The target is a type II toxin-antitoxin system mRNA interferase toxin of the RelE/StbE family.

Target sequence: MICLWGDVVNYDLLYTSTFKKQIERFKKKDKALMGELMKKVEKLRDLPYSGKPLKYRLSYHRSLRVKGKYRLIYSVDETKSTVTLVAFGHRKEVYGLMLFSFKEDPGE

Starting nanobody, numbered sequentially along the chain: QLQLVESGGGLVQAGGSLRLSCTASGSYYDIGWFRQGPGKEREFVAYIEGSSGSTYYADSVKGRFTISRDNAKNTLYLQMNSLKSEDTAVYYCAAAKERYTLDPVWGKGTRVTVSS

Every structure and binding outcome here is computed rather than measured.

## Candidate 1: E49T/L102T

Carrying E49T/L102T, the modelled complex appears less stable than that of the starting design, our first baseline. Binder Leu102 sits against a hydrophobic patch of target Ile73, Val86, Leu97, Met98 and Phe102, while binder Glu49 touches target Lys103. The variant cannot be placed reliably. Threonine may be too short and polar for the patch, but either mutation could be responsible.

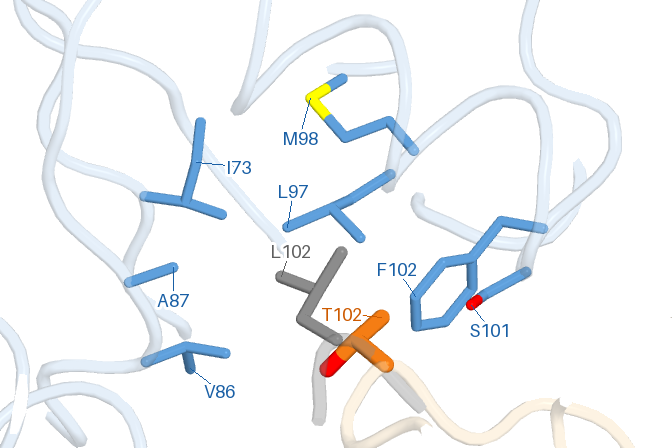
L102T laid onto the earlier pose, with the old side chain gray, the new one orange, and target residues including Ile73, Val86 and Leu97 blue. In every panel, a dashed line is a polar contact in that particular model; some don't hold up in repeat predictions, and the text doesn't count them.

## Candidate 2: E49D/D103N

For E49D/D103N, we'd expect weaker binding than the baseline's. Binder Asp103 hydrogen-bonds to target Ser17 and Thr18. Asparagine removes its charge, while E49D shortens the reach toward target Lys103. No convincing pose emerges, and the two effects cannot be separated.

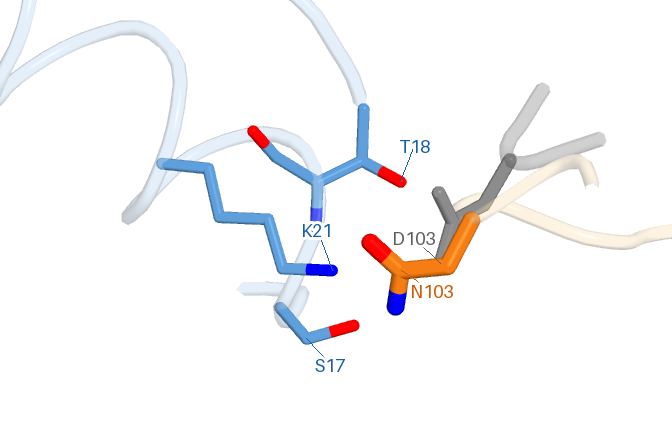
D103N on the earlier pose, beside target Ser17, Thr18 and Lys21.

## Candidate 3: I31V/L102E

Introduced into the baseline, I31V/L102E produces a predicted loss in binding. Binder Ile31 only grazes target Phe100, so I suspect the cost lies in bringing a carboxylate into the hydrophobic patch, though there is no dependable pose to check.

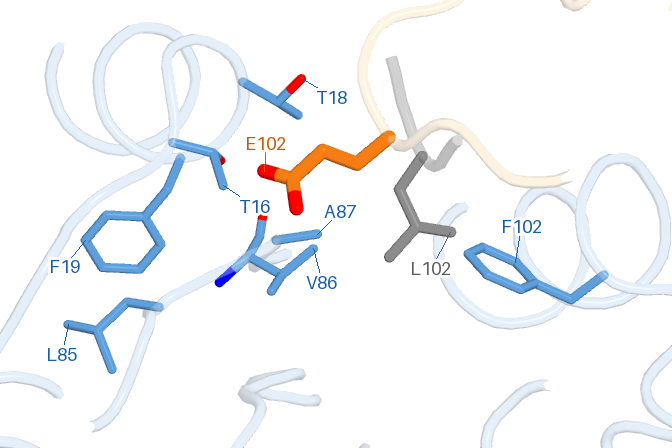
L102E on the earlier pose, near target Thr18, Val86 and Phe102.

## Candidate 4: A95K

A95K is predicted to be unfavorable. Binder Ala95 makes only glancing contact with target Phe100, and the variant's placement is uncertain, so the contacts don't explain this result.

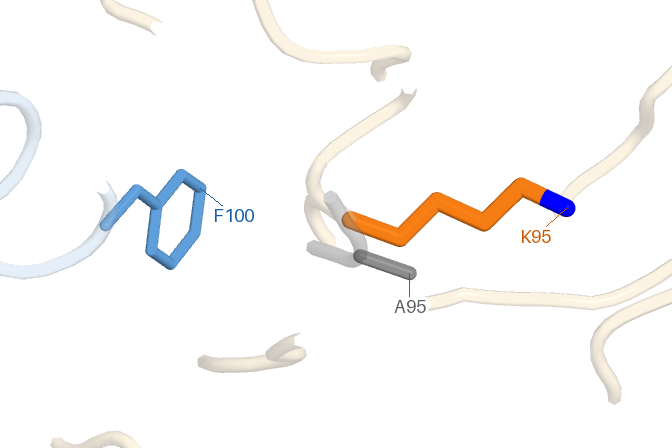
A95K with target Phe100.

## Candidate 5: D103T

With D103T, the modelled complex appears less stable than the baseline. Threonine can hydrogen-bond, yet no clear binding mode results. Target Ser17 and Thr18 may prefer a charged acceptor.

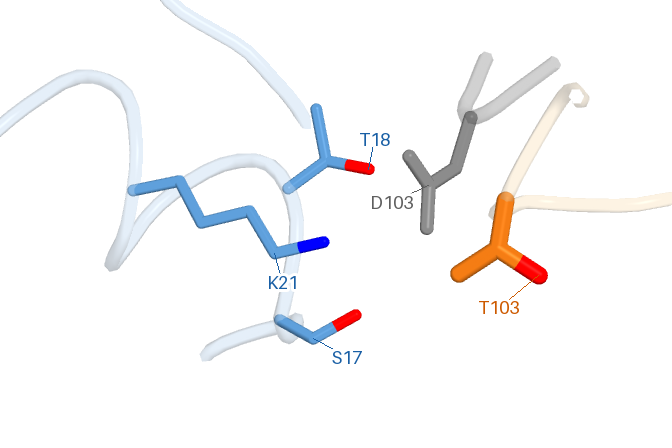
D103T overlaid on the earlier pose, with target Ser17, Thr18 and Lys21.

## Candidate 6: D103F

We'd expect the D103F variant to bind more weakly than the baseline. Its pose is unresolved, but a phenyl ring cannot replace aspartate's hydrogen bonds to target Ser17 and Thr18, which probably matters.

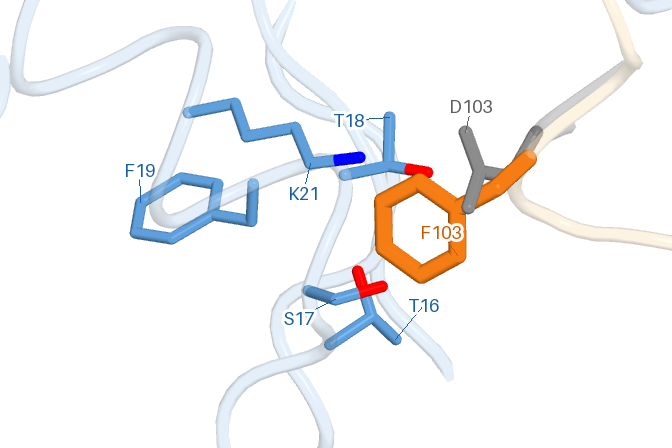
D103F on the earlier pose, near target Ser17, Thr18 and Phe19.

## Candidate 7: D30A/T101V

D30A/T101V produces a predicted gain in binding and becomes the baseline. Binder position 30 gives up its salt bridge to target Lys103 and now only brushes target Phe100, while position 101 loses a backbone hydrogen bond to target Ser101.

Elsewhere, binder Phe44 and Tyr100 gain backbone hydrogen bonds to target Lys92 and Ser101, respectively. Binder Glu41 escapes the like charge of target Glu93 and hydrogen-bonds to target Tyr70. The benefit may come from this resettling, and neither mutation can be credited alone.

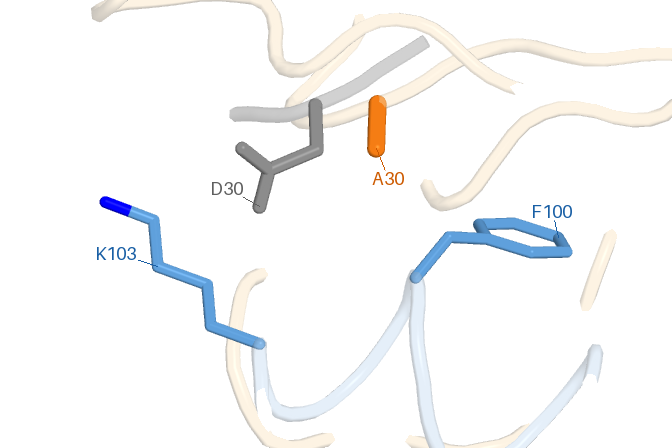
D30A with target Phe100 and Lys103.

## Candidate 8: A30M/A96R

A30M/A96R is computed to be strongly unfavorable. Binder Ala96 rests against target Phe100, which binder Ala30 just skims. Arginine could crowd that ring, although with two mutations and no trustworthy pose this is conjecture.

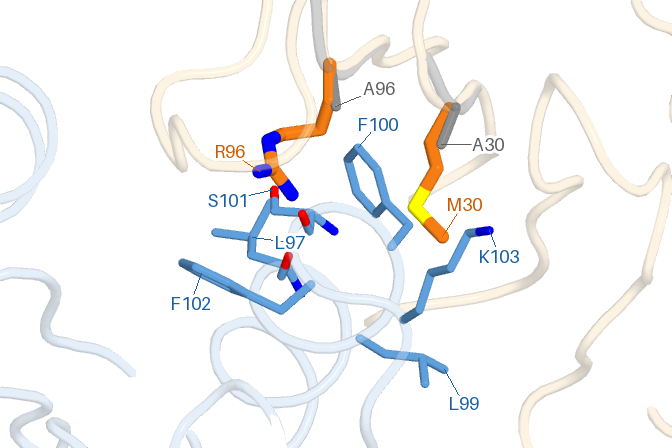
A30M/A96R on the earlier pose, around target Leu97, Phe100 and Lys103.

## Candidate 9: D103N

Carrying D103N, the modelled complex appears far less stable than the baseline, where binder Asp103 now forms a salt bridge with target Lys21. The variant finds no convincing pose. Since asparagine is nearly the same shape, the missing charge is the likely cause.

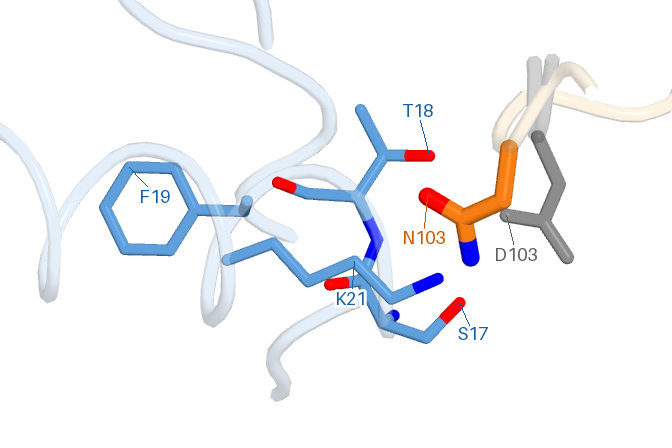
D103N laid onto the earlier pose, by target Ser17, Thr18 and Lys21.

## Candidate 10: Y47G

For Y47G, we'd expect much weaker binding than the baseline's. Binder Tyr47 lies against Leu99 and Phe100 on a target helix. Glycine removes the whole side chain, presumably taking that support away, and the nanobody no longer has a well-defined placement.

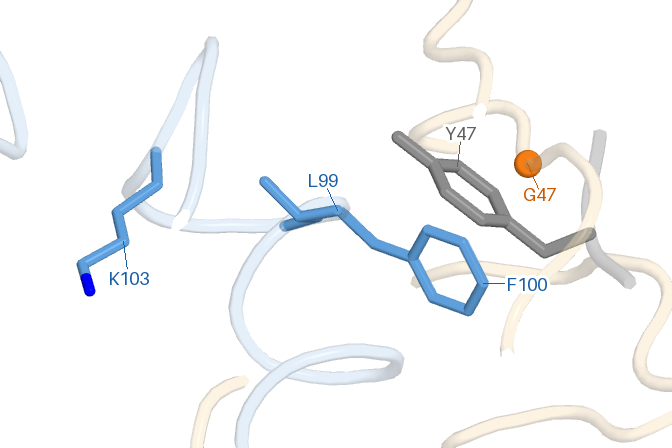
Y47G with target Leu99, Phe100 and Lys103.

## Candidate 11: D103L

Introduced into the baseline, D103L produces a predicted loss in binding. No reliable pose is available, but leucine cannot pair with target Lys21, again suggesting that this site needs the carboxylate.

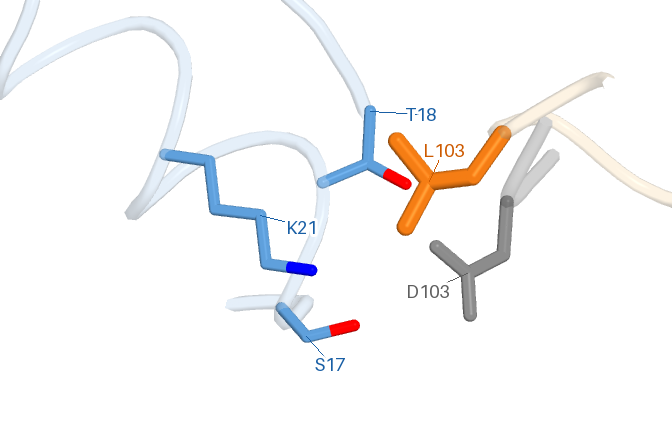
D103L with target Ser17, Thr18 and Lys21.

## Candidate 12: A30N/L102W

A30N/L102W is predicted to be favorable, and both mutations carry forward. In the outgoing baseline, binder Leu102 touches target Val86, Leu97 and Met98. Tryptophan keeps these and adds target Leu58, Ile73, Ala87 and Phe102, though a backbone hydrogen bond to target Thr18 goes. Binder Asn30 meets target Phe100 and hydrogen-bonds to its backbone. Fuller hydrophobic coverage and the new bond could both contribute.

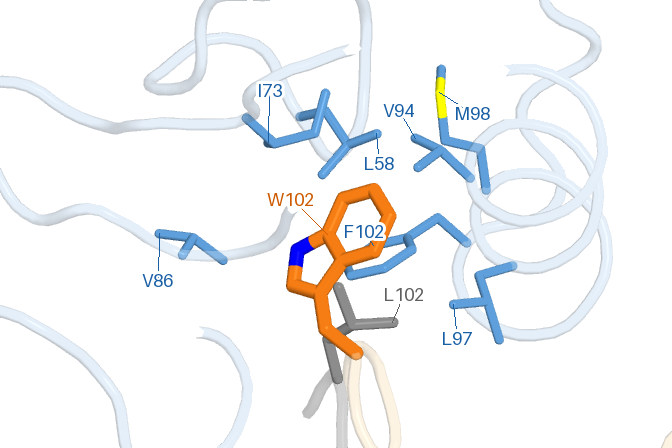
L102W among target Leu58, Ile73, Val86, Leu97, Met98 and Phe102.

## Candidate 13: P104R

With P104R, the modelled complex appears much less stable than the baseline. Binder Pro104 leans on target Leu97, whereas the arginine variant cannot be placed with confidence. A long, charged side chain probably suits that nonpolar contact poorly, and losing proline may also loosen the loop.

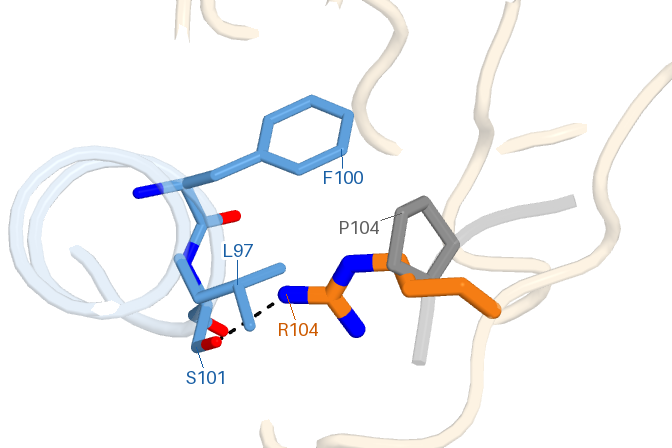
P104R with target Leu97, Phe100 and Ser101.

## Candidate 14: W102L/D103Y

We'd expect W102L/D103Y to bind far more weakly than the baseline. It shrinks the side chain covering the hydrophobic patch and removes the aspartate that touches target Thr18 and pairs with target Lys21. No clear pose remains. Earlier baselines accommodate leucine, so I suspect the tyrosine more, though it isn't tested alone.

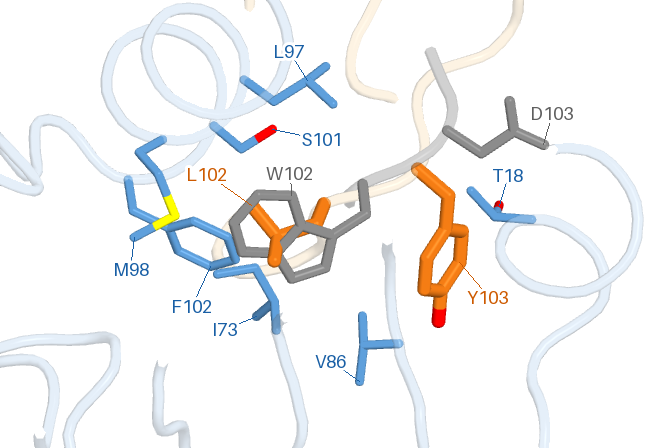
W102L/D103Y with target Thr18, Val86, Leu97 and Met98.

## Candidate 15: Y100D

Y100D produces a predicted loss in binding relative to the baseline. Binder Tyr100 contacts target Arg57 and Phe102 and hydrogen-bonds to the arginine. Aspartate makes no persistent target contact, perhaps because it is too short, and binder Trp102 also loses touch with target Phe102.

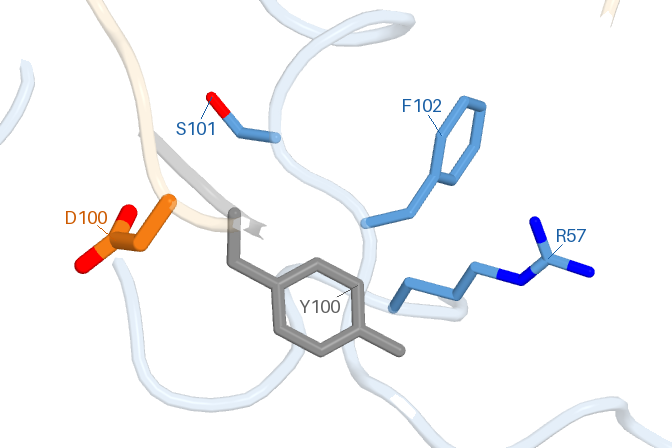
Y100D with target Arg57, Ser101 and Phe102.

## Candidate 16: N30R

N30R is computed to be favorable and joins the baseline. Arginine retains asparagine's packing and backbone hydrogen bond at target Phe100, then adds a hydrogen bond to the backbone of target Lys103 and a salt bridge with target Asp105. Its reach and charge seem to outweigh the loss of binder Glu49's salt bridge to target Lys103.

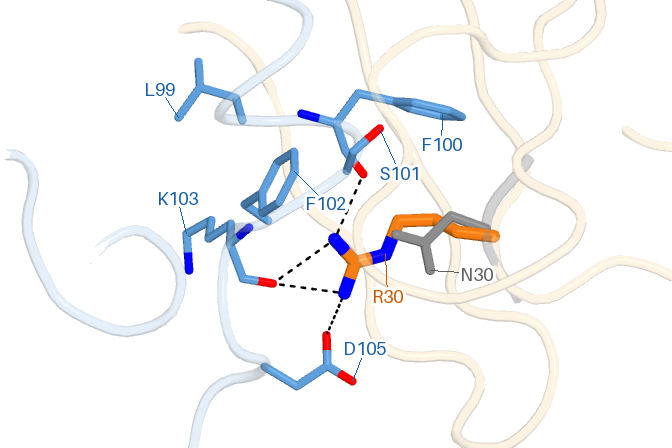
N30R with target Phe100, Lys103 and Asp105.

## Candidate 17: W102M

Carrying W102M, the modelled complex appears more stable than the baseline, and the mutation is kept. Methionine holds on to target Ile73, Val86, Leu97, Met98 and Phe102, releases Leu58 and Ala87, and adds Ser101. Binder Tyr100 shifts from target Arg57 to Leu58, while binder Tyr47 and Ala96 regain target Leu99 and Phe100, respectively. A flexible hydrophobe may fill the patch while letting the rest of the interface settle.

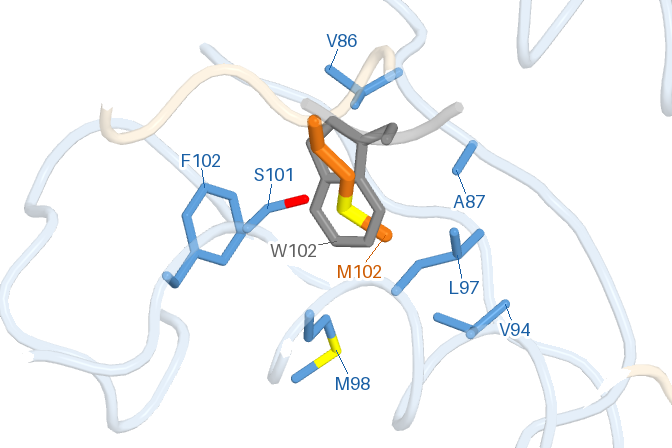
W102M among target Val86, Leu97, Met98, Ser101 and Phe102.

## The final design

The best design carries D30R/T101V/L102M relative to the start and is predicted to bind far better, with moderate confidence in the modelled interface.

Final sequence: QLQLVESGGGLVQAGGSLRLSCTASGSYYRIGWFRQGPGKEREFVAYIEGSSGSTYYADSVKGRFTISRDNAKNTLYLQMNSLKSEDTAVYYCAAAKERYVMDPVWGKGTRVTVSS

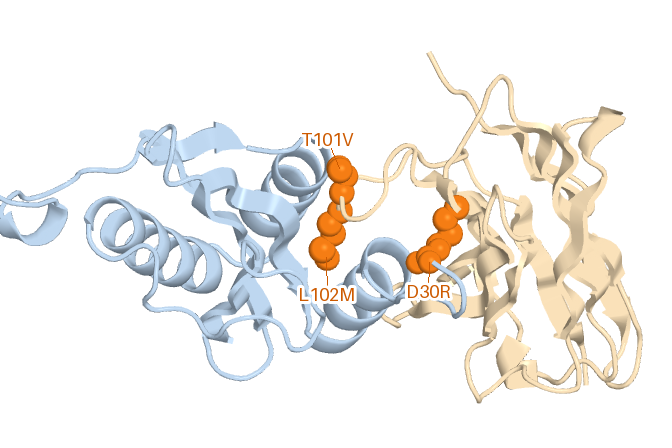
The whole final complex, with the target pale blue, the binder pale orange, and side chains that differ from the start as orange spheres.

## What this target wants

The predictions favor a nonpolar core around the target helix bearing Leu97, Met98, Leu99 and Phe100. Binder position 102 suits a sizeable hydrophobe reaching toward target Ile73 and Val86, with methionine preferred over tryptophan. Binder Tyr47, Tyr100 and Pro104 are worth keeping, though each faces only one alternative. Binder Phe34, Phe44 and Trp106 also line the helix but are untested, and the contribution of binder Val101 is never isolated.

At the edges, the predictions favor arginine at binder position 30, reaching target Asp105 and the nearby backbone, and aspartate at 103, facing target Ser17, Thr18 and Lys21. They argue against every neutral replacement tried for that aspartate, even asparagine, and against lysine at binder position 95, arginine at 104, glycine at 47 and aspartate at 100. Arginine at 96 and threonine or glutamate at 102 also look best avoided, although that evidence comes only from paired mutations.